Client: A methionine on the target, a VWFA domain-containing protein, has a cluster of hydrophobic nanobody side chains gathered around it.

The target is: MSNIPFDPSKFTAPKAKPLPVVLLLDVSGSMSGEKIRNVNDAVRDMLDTFSDTENGETEIHVAIITFGSQVALHQPLASASDIHWQDLSAGGMTPLGTALQMAKAMIEDKDVVPSRAYRPTVVLVSDGGPNDAWEKPLNAFISDGRSAKCDRLAMAIGADADEAVLGKFIEGTSNRLFYAENAKQLRDFFKFVTMSVTIRTKSQTPNNVPEASAIDIQPVTIEARQDKQNSVTQSSSTEDGGYW

The starting nanobody is: QVQLVETGGGLVQAGGSLRLSCAASGRTSLITVRAWFRQAPGTEREFVALIFGKIFTLYADSVKGRFVISRDNDKNMAYLQMNSLKSEDTAIYYCGANGPNQRFQIDFDDNIEYWGQGTQVTVSS

Co-folded model of the target and the binder:
């Protein structure tokens, strides 16, 4: 029988506040091969960093929703230190609308994301365009309720990504649409997300999202893509990994 | 740790309605997903409907517009209201449930954590 003494001074200690991070990851068939492997590596590294960063005042909670053959709750919302990573597999179509509905249902549920939580960060990564009824779910996500108040980040992978849809996802935020055509650029985006979130966990005001210029890693934006392509071509250098 | 019991099955004429109930007992406060599947003789179990959290619902195309899933967390119940029933709806109906830590793919029974024993629905022509 346990004899743990009651300590009334610990009775009223405040609990750590969650900072939710929700990843919406395209795992459609076009993501097969190098793209999905690089996403797996980058997310694993991000989760490791989040786990090492946690303190007694703020906990980073991560959920992962994937959209491909089916929409899946790949990782239910949980503290980063409790997550046991399982690799993503690519296949099927791109049901973004359904994925957004699941993410909104999670974010709007006060039993899952409590009112005491800090503003969530939601990250959308895709290499194509949606194949389902997406317009109403996207409009609802960015315009109504708690999801509209989230920080929203997006990255287009390769030239076939639907930049108009991804751009709409970040509408109303100060963020630019990011881009990756190789493994390094993809890793840089996830490092950027990682640093943005970890800065918030150490801030006196975690609801305030840091300006992009305050982050040491600067991923390629859609607007800067042509300038970086021309510079790399003229210098005759190549990045490690393949080009998409 | 969660037990599910379906009720409300029976014989009904085509065009009729029936309401299935699924009572949950045990550690029910952890349930985040409630679902209905069905199986006709000689077929694989197929998805019918699910509710995730409070507001996300999904239906199989074959029942969309005719069936409505709902839940009552205070009573630990899930319901399937079945309207405009067809002979093709004849099957054993199973309820399923998942807790908050269970991964799942929408439409798949592979990730359902808890199953009921099933209730027969027979639609006569």

How do they meet?

Consultant: That is target Met102, covered by binder Phe52 and Phe56 from CDR2 and Phe104 and Ile106 from CDR3, numbering each chain sequentially. CDR3 also pairs backbones with a target strand at Val71 and Leu73. All structures, gains, losses and ties here are computed estimates, not measurements.

Client: Following F56L/P100E/R103Y, how does binding compare with the start, our first baseline?

Consultant: It is predicted to be far worse. No reliable pose emerges. Binder Arg103 loses the side chain that hydrogen-bonds to target Gln86 and the His74 backbone, and Phe56 loses the ring covering Met102. Either could matter, as could the new glutamate.

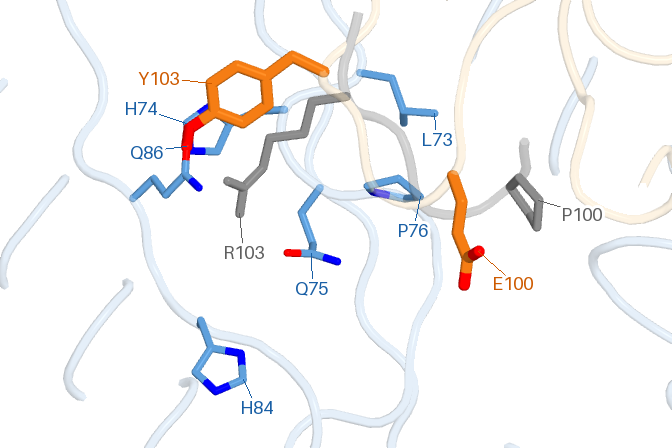
R103Y/P100E near target His74, Pro76 and Gln86, with old side chains gray, new ones orange and target residues blue. Each close-up shows one of several predicted models, with close polar atoms joined by dashes; a bond that most other predictions lack is treated as absent in the text.

Client: Does R34W/N101D impair binding?

Consultant: No, predicted binding improves greatly, making this the baseline. Binder position 34, in CDR1, has no stable target contact before or after, and 101 only grazes target Pro76, so the contacts leave the gain unexplained.

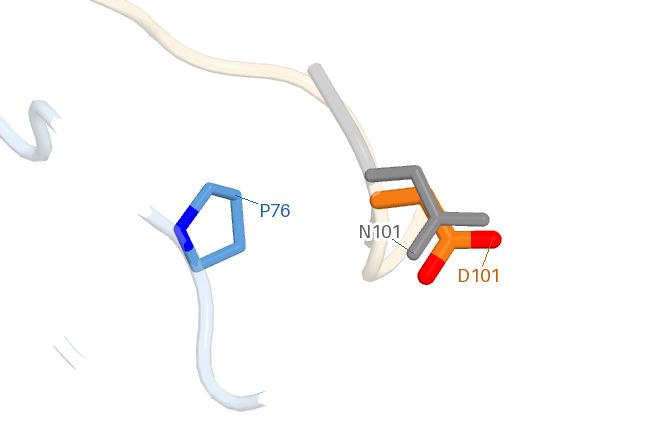
N101D beside target Pro76.

Client: What does T32F/F104L/Q105T do to affinity?

Consultant: Predicted affinity rises sharply, and all three are kept. Unlike threonine, binder Phe32 reaches target Met106, Asp109 and Val112, plausibly burying more surface. Binder Leu104 keeps the backbone bond to target Leu73 without the ring's packing, and Thr105 meets Gln70 where glutamine met Ala72. Their contributions cannot be separated.

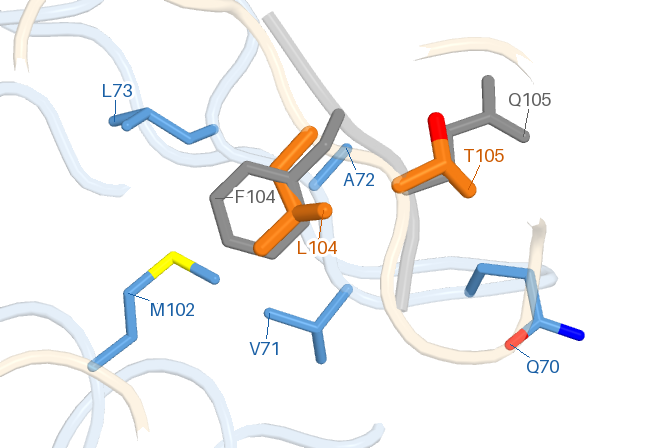
F104L/Q105T near target Gln70, Ala72, Leu73 and Met102.

Client: Does Q102E/L104V leave affinity intact?

Consultant: No, computed affinity drops steeply. Binder Val104 retains the backbone bond and Glu102 still skims target Leu73 and Pro76, though binder Ile55 loses target Lys104. Valine's branching or the added charge may be responsible; the contacts do not settle it.

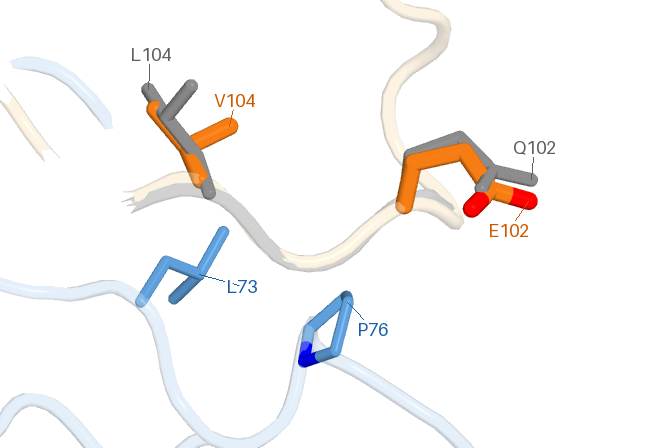
L104V/Q102E beside target Leu73 and Pro76.

Client: Is R103L/L104S predicted to be the better binder?

Consultant: No, it is predicted far worse, with no dependable pose. Leucine cannot make binder Arg103's hydrogen bonds to target His74 and Gln86, and serine puts a small polar group where CDR3 pairs with Leu73.

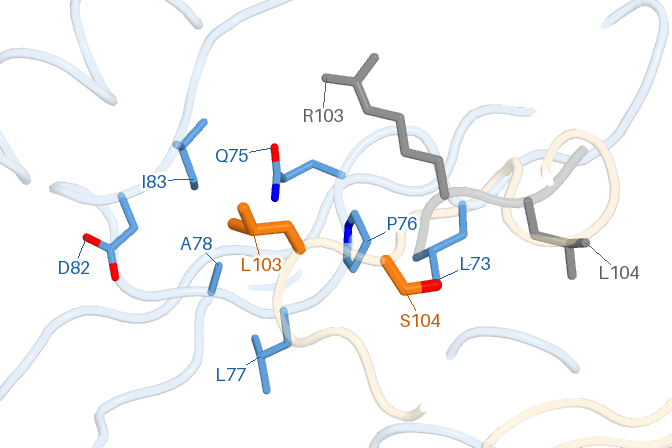
R103L/L104S laid onto the earlier design's pose, near target Leu73, Gln75 and Pro76.

Client: How does F52D/Q102E/L104M compare with the baseline?

Consultant: Modelled binding is much weaker, and the placement is uncertain. Binder Phe52 normally rests on target Leu73, Met102, Ala105 and Met106. Burying aspartate in that greasy patch should be costly, although both CDR3 mutations may contribute.

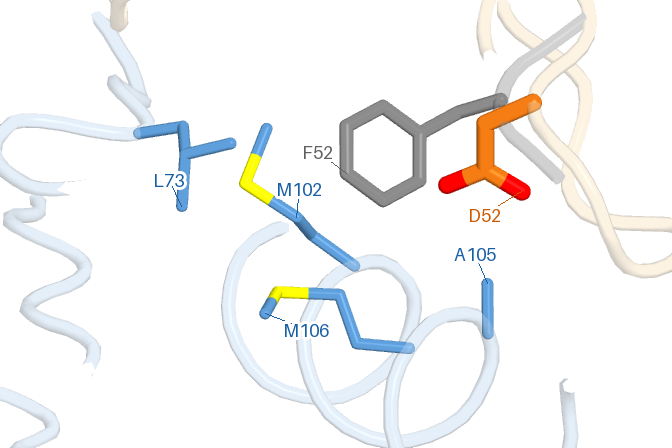
F52D laid onto the earlier design's pose, among target Leu73, Met102, Ala105 and Met106.

Client: Does P100L/R103K/F108H weaken binding?

Consultant: No, predicted binding is about level, so the baseline stays. Binder Lys103 keeps the hydrogen bond to target Gln86 but not to His74. Binder Leu100 leans on target Val112, and His108 hydrogen-bonds to Gln70, perhaps offsetting contacts lost here and in CDR1 and CDR2.

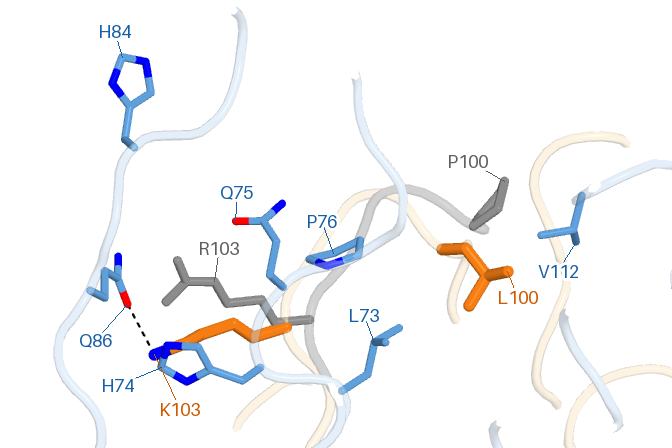
R103K/P100L near target His74, Gln86 and Val112.

Client: How does F32G/K54N affect affinity?

Consultant: Expected affinity falls heavily, and no convincing complex forms. Glycine removes binder Phe32's packing, while neutral asparagine cannot replace Lys54's salt bridges to target Asp109 and Asp111. Either loss could explain it.

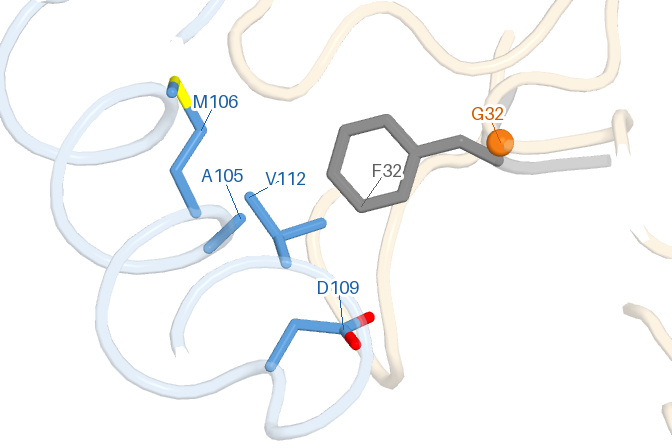
F32G laid onto the earlier design's pose, near target Met106, Asp109 and Val112.

Client: Is affinity preserved with G53H/F108M?

Consultant: Yes, predicted affinity holds, though neither mutation is kept. Binder His53 settles against target Ala105, Met106 and Val112 and hydrogen-bonds to Asp109, but binder Phe32 and Phe56 lose contacts, suggesting a trade. Met108 touches target Gln70 as phenylalanine does.

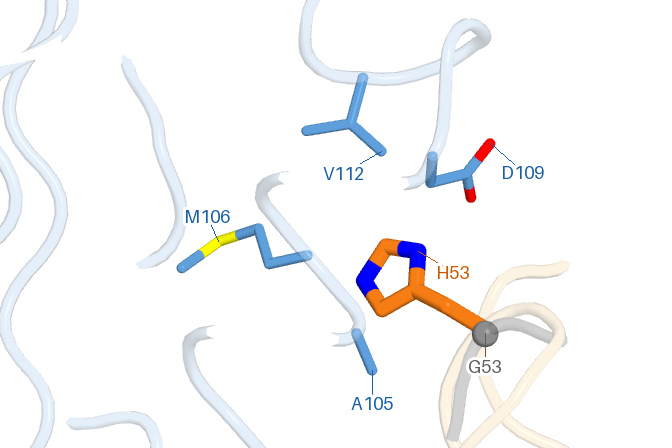
G53H among target Ala105, Met106, Asp109 and Val112.

Client: Does L58Y/I106L/D107G make a better binder?

Consultant: Yes, it is predicted better and becomes the baseline. Binder Tyr58 newly reaches target Thr98, while Leu106 preserves the backbone bond to Val71 and the packing against Val71 and Met102. Gly107 gives up a marginal contact with target Gln70. The wider CDR2 footprint may help, but this round does not isolate it.

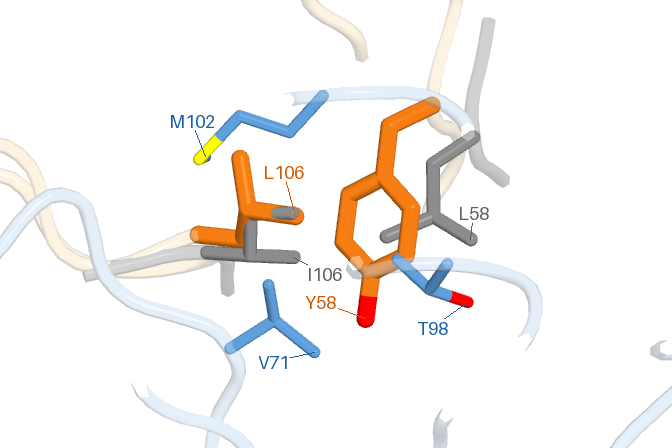
I106L/L58Y near target Val71, Thr98 and Met102.

Client: After F32Y/F56Y/L106V, how does binding compare?

Consultant: It is predicted to be far worse. Binder Tyr56 loses target Thr98 and Met102 while meeting Ala105, and the shorter Val106 also loses Met102. Uncovering that methionine plausibly outweighs Tyr32's new hydrogen bond to target Asp109. Binder Ile55 and Arg103 shed packing too.

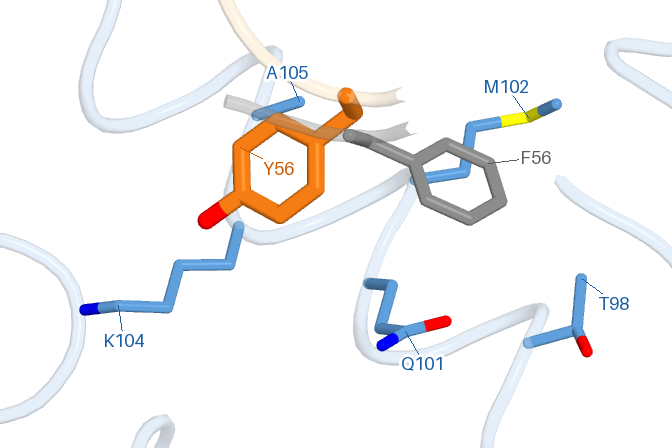
F56Y near target Thr98, Gln101, Met102 and Ala105.

Client: Is binding impaired by L30D/D101L?

Consultant: No, modelled binding is similar, and the baseline stands. Binder position 30 stays off the interface, and Leu101 merely brushes target Pro76 and Leu77. Binder Phe56 loses target Thr98 without evident cost.

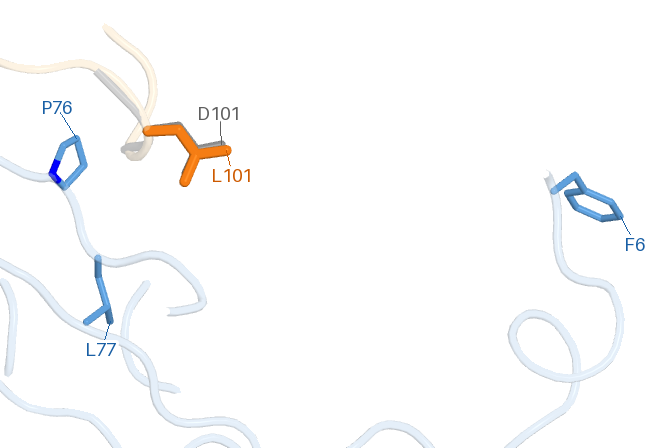
D101L near target Phe6, Pro76 and Leu77.

Client: What is the effect of F52S/P100K/R103W?

Consultant: Predicted affinity plunges, with no trustworthy pose. Serine is too small and polar to cover the target's hydrophobic patch as binder Phe52 does, and rigid tryptophan is unlikely to reproduce Arg103's hydrogen bonds. Lys100's share is unclear.

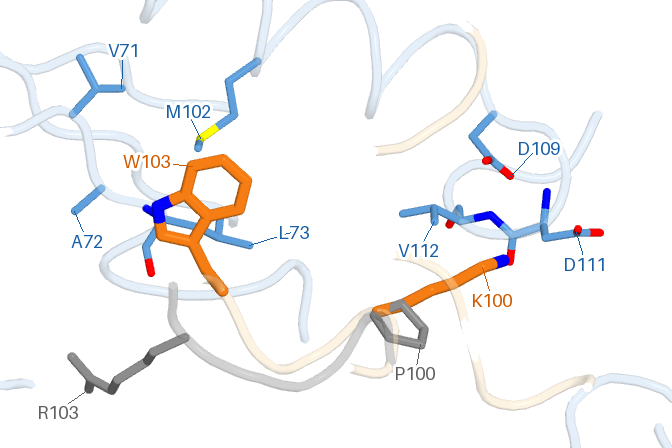
R103W/P100K laid onto the earlier design's pose, with target Leu73, Met102 and Asp109.

Client: Does Y58H/F108D leave affinity intact?

Consultant: Yes, computed affinity is comparable, and the baseline is unchanged. Binder His58 hardly reaches target Thr98, but Asp108 swaps packing for a hydrogen bond to target Gln70, and binder Leu106 gains one there, possibly compensating.

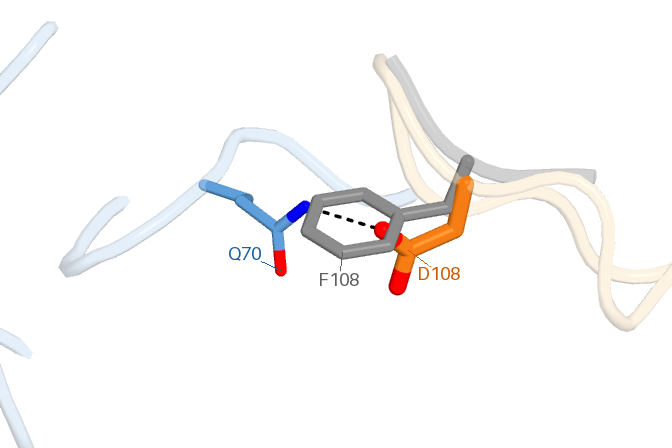
F108D beside target Gln70.

Client: Would P100A/R103L/L104M bind better?

Consultant: No, it is predicted worse. Binder Leu103 still lies against target His74 and Pro76 but loses arginine's hydrogen bonds. That seems the likeliest cause, since binder Ala100 and Met104 keep their predecessors' contacts.

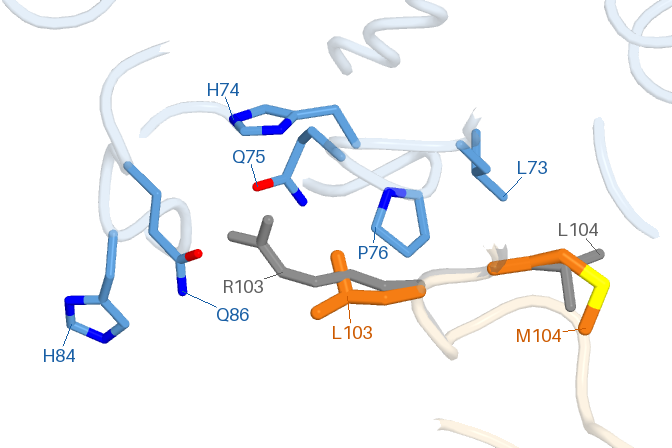
R103L/L104M near target Leu73, His74, Pro76 and Gln86.

Client: Where does I31N/F32L/Y58H stand against the baseline?

Consultant: It is expected to bind comparably and is not adopted. Binder Asn31 stays out of contact, Leu32 only grazes target Asp109 and Val112, and His58 leaves Thr98. Neither Phe32 nor Tyr58 therefore looks indispensable.

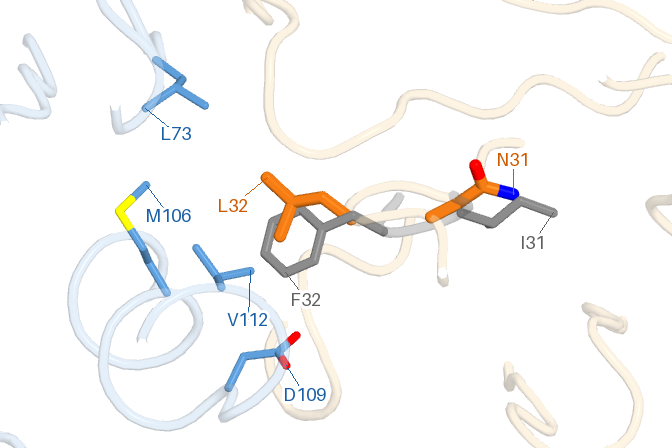
F32L/I31N near target Leu73, Asp109 and Val112.

Client: Which design is best overall?

Consultant: The one carrying T32F/R34W/L58Y/N101D/F104L/Q105T/I106L/D107G, predicted to bind far better than the start, with a confidently modelled interface.

Its sequence is: QVQLVETGGGLVQAGGSLRLSCAASGRTSLIFVWAWFRQAPGTEREFVALIFGKIFTYYADSVKGRFVISRDNDKNMAYLQMNSLKSEDTAIYYCGANGPDQRLTLGFDDNIEYWGQGTQVTVSS

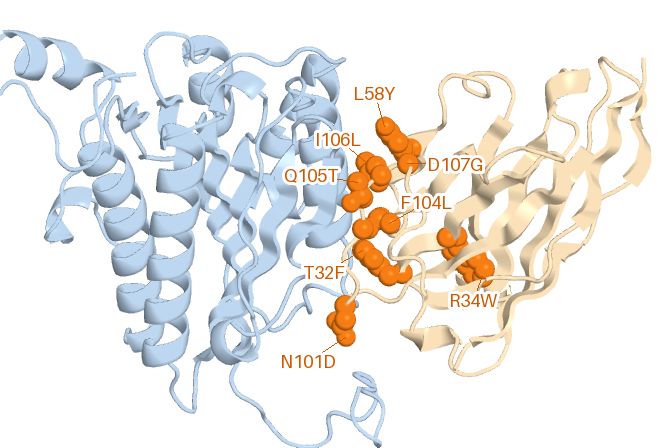
The final complex, with the target pale blue, the binder pale orange and side chains differing from the start as orange spheres.

Client: What does this target want from a binder?

Consultant: The predictions favor hydrophobic cover around target Met102, supplied by binder Phe52, Phe56 and leucine or isoleucine at 106. They favor CDR3 backbone pairing with target Leu73 and Val71, here through leucines at 104 and 106. Beside that core, they favor a long, positive hydrogen-bond donor at binder 103, facing target His74 and Gln86, and retain Lys54 opposite target Asp109 and Asp111. Binder positions 58, 101 and 108 are more forgiving.

They disfavor small polar residues at binder 52, leucine or aromatics at 103, valine at 104, and changes that uncover target Met102. Because mutations always come in groups here, each preference remains an inference.